Client: The target is a bacterial AAA family ATPase: MNQGRIIVITGSPGTGKTTTASIVAKESNMDKSVHMHTDDFFHYLSKGAIPPHLPESNEQNLVVIEAFLEAAKRYARGGYDVIVDGIVGPWFLEPWKALAQEDYEVHYIVLRASMEIRLRSKLKSVLIVQYLKILYNRN

The starting minibinder is: MKYIDYLKKVIKKNLKEAKKEFPDDLKEQFILLMGLYKDSIADYIIENDIDDPEFNKLAQKAFNGMMDILYKAENGEKLDFDEDVKKKILKRLQ

Consultant: All structures and binding outcomes here are computed, not measured.

Client: How would Glu17Gly/Glu21Tyr/Asp39Phe/Tyr71Met change the binder's engagement with the target?

Consultant: It weakens predicted engagement, and no reliable pose emerges. In the parent, the best design so far, Asp39 on helix 2 forms salt bridges with target Arg112 and Arg118. Phenylalanine cannot, though the other swaps may matter too: glycine, for instance, tends to loosen helices.

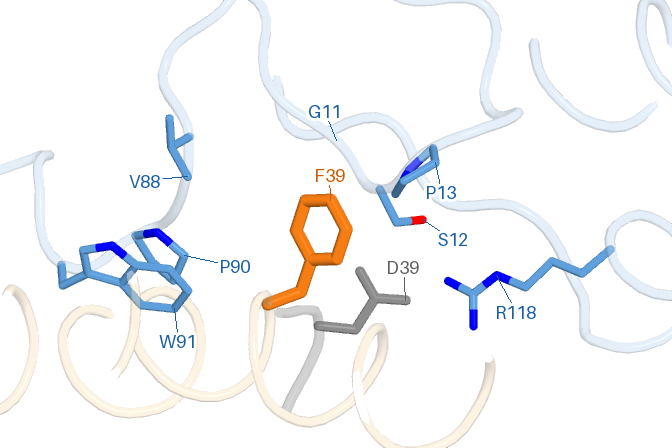
Asp39Phe laid onto the parent's pose, old side chain gray and new orange, with target residues including Pro90, Trp91 and Arg118 in blue. Each close-up shows one of several predicted models, with close polar atoms joined by dashes; the description keeps to bonds found in a majority of the models.

Client: What does Glu17Met/Lys38His do to the strength of the complex?

Consultant: Nothing notable is predicted. Met17 rests against target Met115, which glutamate only grazed. His38 trades lysine's hydrogen bond to the target's Val88 backbone for contact with Gly11, Ser12 and Pro90, so gains and losses may cancel.

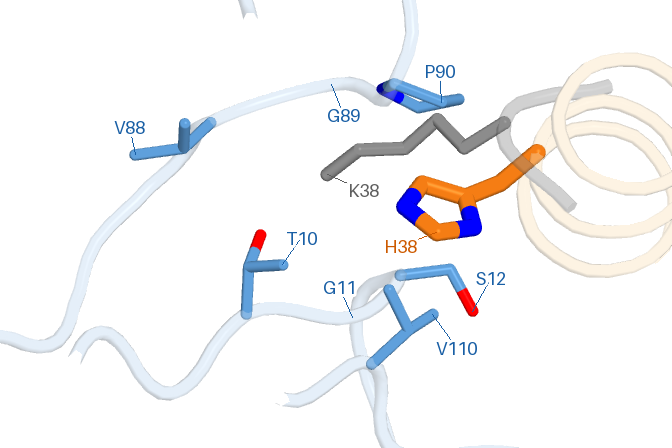
Lys38His beside target Gly11, Ser12, Val88 and Pro90.

Client: Does Tyr3Ala/Lys38Trp/Ile45Met/Ile46Glu retain less affinity than the parent?

Consultant: No, it is predicted to hold more, and becomes the parent. In a shifted pose, Trp38 spreads across target Gly11, Ser12, Ile87, Val88 and Gly89, where glycines plausibly leave room for a broad ring. Further along helix 2, Met45 keeps target Pro90 and adds Leu132, while Glu46 exchanges contact with target Leu135 for Leu132 and a salt bridge to Arg112. Binder position 3 stays off the interface. No swap can be credited alone.

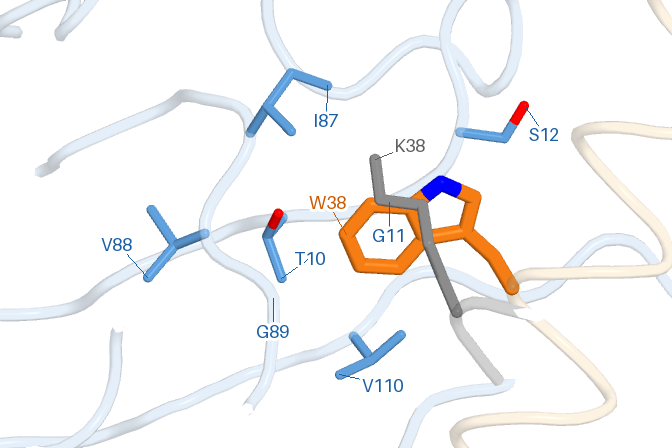
Lys38Trp among target Gly11, Ser12, Ile87, Val88 and Gly89.

Client: In what direction, if any, would Trp38Tyr/Asn56Phe move binding?

Consultant: Downward, by prediction. Tyr38 hydrogen-bonds to the target's Val88 backbone but leaves Gly11, Ser12 and Ile87. On helix 3, position 56 moves from target Pro90 to Trp91, and the shifted binder loses its Glu46 salt bridge. The smaller ring at 38 may span the target's loops less well.

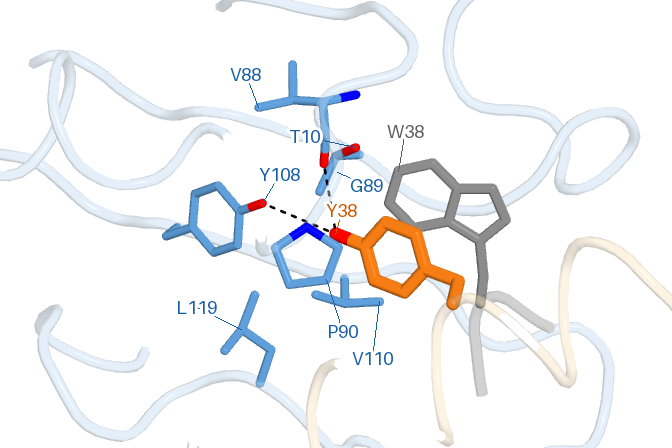
Trp38Tyr near target Val88, Gly89, Pro90 and Val110.

Client: Is Leu32His/Ala59Leu/Gln60Val/Phe63Leu a poorer binder than the parent?

Consultant: Yes, far poorer as modelled, with no dependable pose. The parent's Leu32 touches target Arg118, while its Ala59, Gln60 and Phe63 all meet target Trp91. Reshaping that face of helix 3 may spoil the fit around the tryptophan.

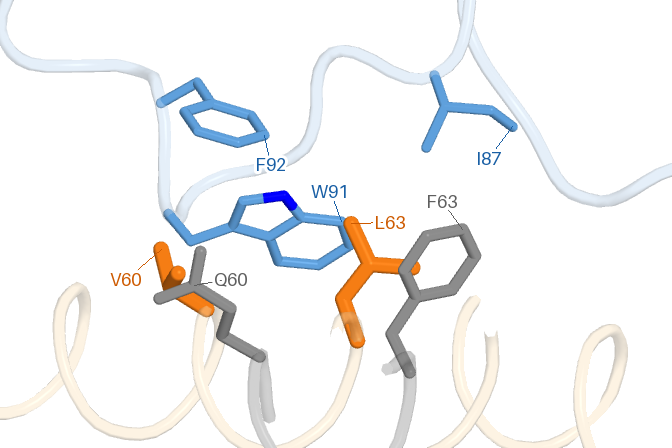
Gln60Val/Phe63Leu with target Ile87, Trp91 and Phe92.

Client: Weaker or stronger: the binder with Glu21Ala/Phe22Tyr?

Consultant: Neither, the predictions say. Shortening Glu21 on helix 1 removes its contact with target Leu119, which apparently matters little. Neither ring at binder loop position 22 holds a steady contact.

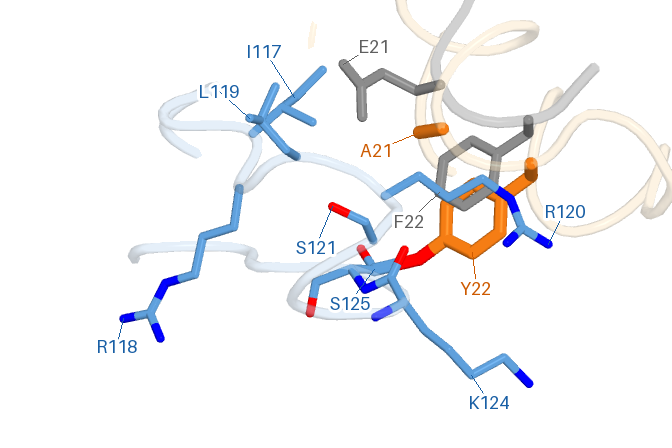
Glu21Ala/Phe22Tyr with target Arg118, Leu119 and Arg120.

Client: How would Trp38Gln/Phe55Lys change engagement?

Consultant: It greatly weakens modelled engagement, leaving the pose uncertain. Glutamine lacks the flat surface that Trp38 lays across the target's loops, a likely cost. Phe55 only brushes target Pro90, but a charge there could also disturb the binder's own packing.

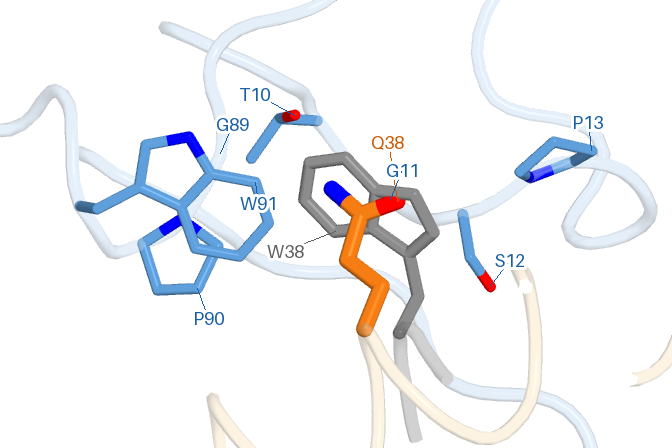
Trp38Gln near target Gly11, Ser12, Gly89 and Pro90.

Client: What does Ile31Gln/Met34His do to the strength of the complex?

Consultant: Its computed strength hardly changes. On helix 2, position 31 has no steady target contact either way. His34 settles against target Pro13, which methionine only skimmed, while binder Glu46 loses target Leu132. This edge seems to tolerate polar side chains.

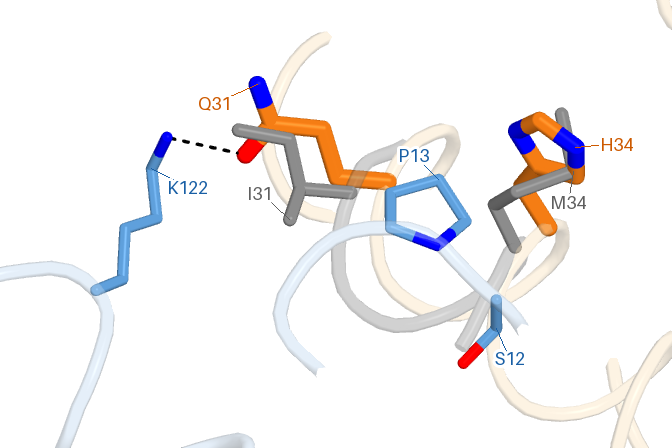
Ile31Gln/Met34His with target Ser12, Pro13 and Lys122.

Client: Does the Gln60Trp/Phe63Val variant retain less affinity than the parent?

Consultant: Yes, it is expected to retain less. Trp60 keeps target Trp91 and adds Phe92, but Val63 no longer reaches target Ile87 as phenylalanine did. Added bulk at 60 may fail to make up for the missing ring, or may itself fit badly.

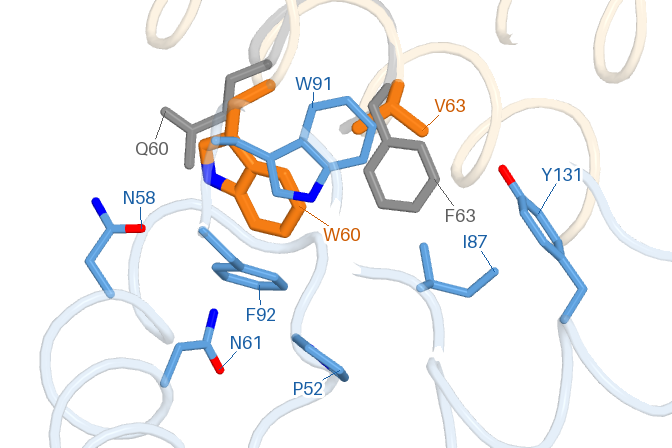
Gln60Trp/Phe63Val beside target Ile87, Trp91 and Phe92.

Client: Which way, if any, would Glu21Lys/Met34Lys move binding?

Consultant: Predicted binding stays put. Binder position 21 switches from target Leu119 to Met115, and Lys34, like methionine, just grazes target Ser12 and Pro13. Neither lysine finds a salt bridge, which may explain the indifference to charge.

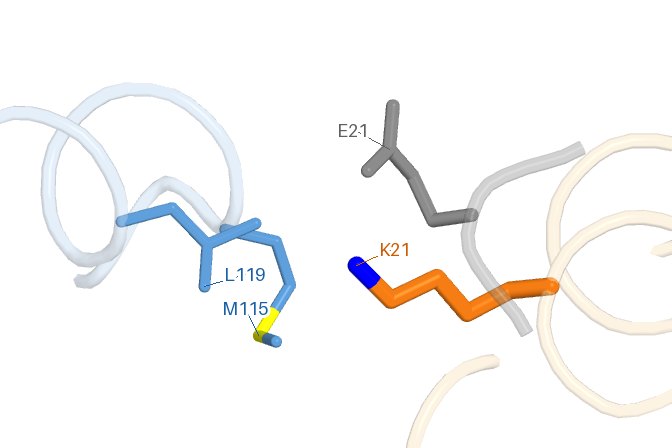
Glu21Lys beside target Met115 and Leu119.

Client: Is the Glu21Pro/Asn64Leu variant a poorer binder?

Consultant: No, an equivalent one in the predictions, although its pose differs. Pro21 gives up target Leu119, while Leu64 on helix 3 lies against target His53 as asparagine did. A greasier partner for that histidine brings no evident gain in this pairing.

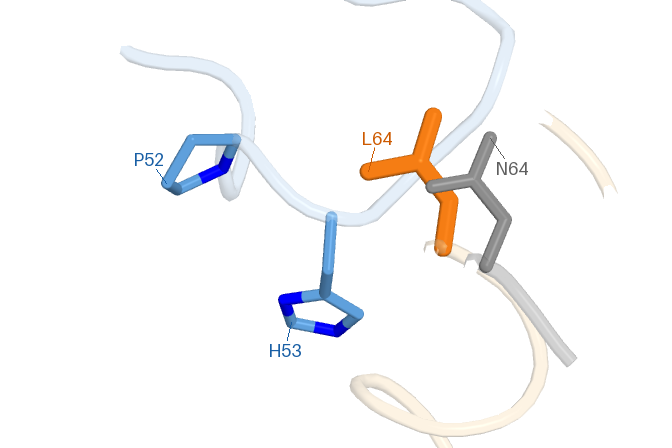
Asn64Leu beside target Pro52 and His53.

Client: Weaker or stronger with Ser40Ala/Ile50Val?

Consultant: Neither, as computed. Binder position 40 makes no lasting target contact before or after. In the following loop, the shorter Val50 loses target Leu93 and Ile134, suggesting that this hydrophobic contact is dispensable.

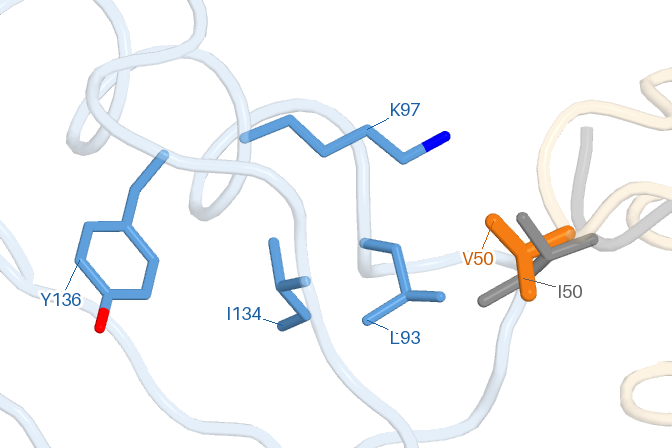
Ile50Val with target Leu93 and Ile134.

Client: How would Phe55Leu/Asn56Asp/Ala59Glu/Met67Phe change engagement?

Consultant: It sharply weakens predicted engagement, and no trustworthy pose remains. The parent's Asn56, Ala59 and Met67 meet target Pro90, Trp91 and His53 respectively. Burying acids against proline and tryptophan is probably costly, since they shed water without finding a countercharge, but no swap is isolated.

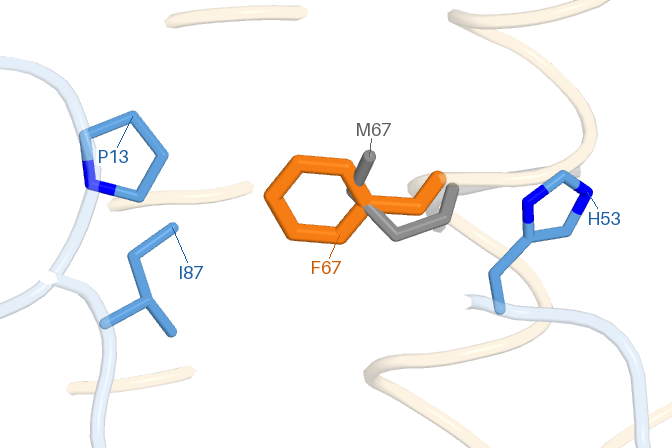
Met67Phe with target Pro13, His53 and Ile87.

Client: What does Asp39Asn/Met67Phe do to the strength of the complex?

Consultant: It strengthens the modelled complex greatly, and this variant becomes the parent. Binder position 67 moves from target His53 to Ile87, a good hydrophobic partner for a ring. As the pose shifts, binder Tyr37 gains target Trp91, and Trp38 adds target Thr10 and Pro90.

Asn39 still touches target Arg112 but gives up aspartate's salt bridges to Arg112 and Arg118 and its hydrogen bond to Ala113. Binder Glu46 loses its bridge too. Better packing may outweigh those losses, though the two swaps cannot be separated. Met67Phe was also in the previous variant, so its companions evidently matter.

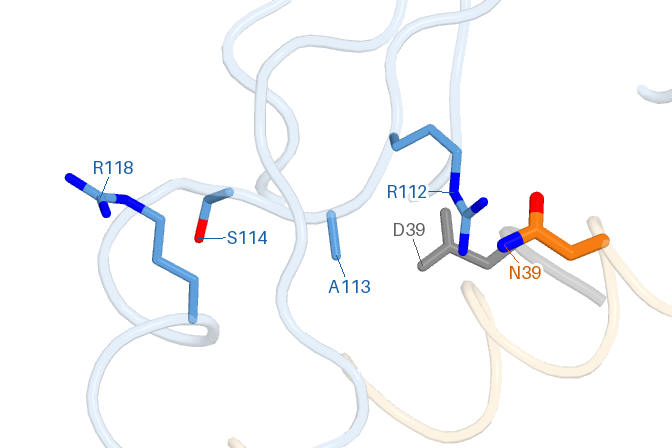
Asp39Asn near target Arg112, Ala113 and Arg118.

Client: Does Gln60Phe/Phe63Ile retain less affinity than this parent?

Consultant: Yes, far less is predicted. Phe60 reaches target Phe92 but cannot make glutamine's hydrogen bond to Trp91, and Ile63 loses target Ile87. The pose shifts, undoing the recent gains of binder Tyr37 and Trp38. The binder's Glu46 salt bridge returns without rescuing it.

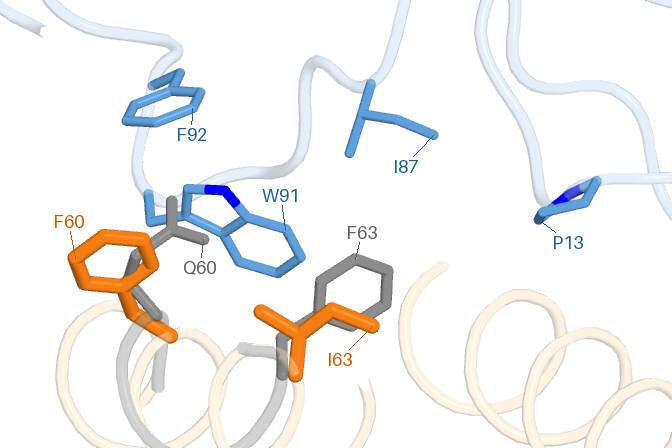
Gln60Phe/Phe63Ile beside target Ile87, Trp91 and Phe92.

Client: In what direction, if any, would Asp52Thr/Lys57Ser move binding?

Consultant: Upward in the predictions, so both swaps are kept. Neither position 52, in a binder loop, nor 57, on helix 3, steadily touches the target before or after. Nearby, binder Asp51 gains a salt bridge to target Lys97. The effect may be indirect, as the swapped residues' own contacts do not explain it.

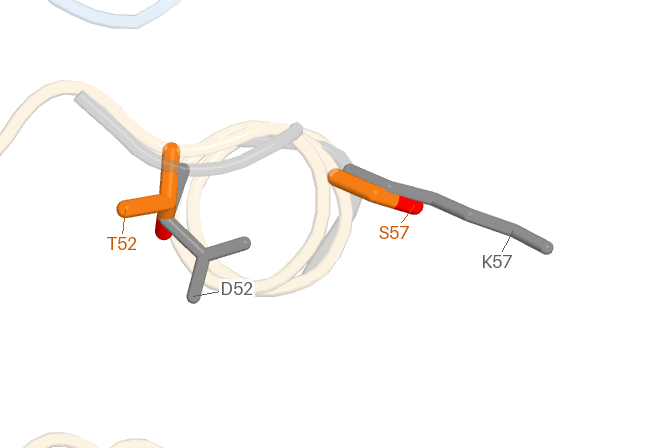
Asp52Thr/Lys57Ser, with no target residue close enough to draw.

Client: Which design comes out best overall?

Consultant: That variant, predicted to bind far better than the start, with a confidently modelled interface. It carries Tyr3Ala/Lys38Trp/Asp39Asn/Ile45Met/Ile46Glu/Asp52Thr/Lys57Ser/Met67Phe.

Its sequence is: MKAIDYLKKVIKKNLKEAKKEFPDDLKEQFILLMGLYWNSIADYMEENDIDTPEFNSLAQKAFNGMFDILYKAENGEKLDFDEDVKKKILKRLQ

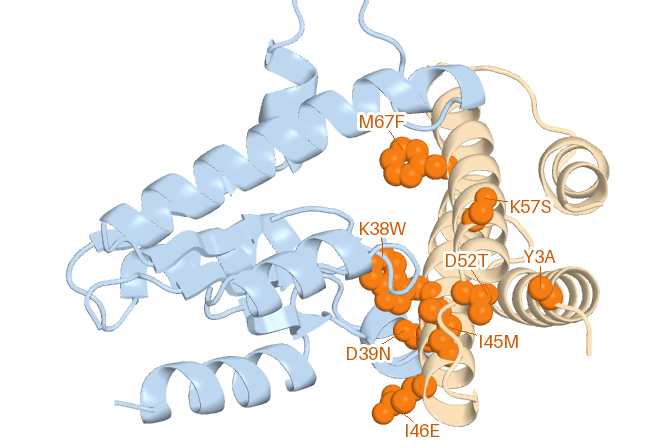
The final complex, target pale blue and binder pale orange, with side chains that differ from the start as orange spheres.

Client: What does this target want from a binder?

Consultant: The predictions favor aromatic and hydrophobic packing from helices 2 and 3 onto the target's loops. Binder Trp38 spans target Thr10 to Ser12 and Ile87 to Pro90, while binder Phe63 and Phe67 cover target Ile87. Around target Trp91, they favor the binder's Tyr37, Ile41 and Met45, a small Ala59, and neutral polar Asn56 and Gln60, the latter hydrogen-bonding to it.

Beside this patch, the favored design meets target Arg112 with a neutral Asn39 and an acidic Asp43, and target Lys97 with Asp51. Binder positions 21, 31, 34 and 50 appear tolerant.

The predictions disfavor variants that shrink Trp38, put acids at 56 and 59, or replace Gln60 and Phe63 together, even when a ring moves to 60. Since all swaps came in groups, these preferences for single positions remain inferences.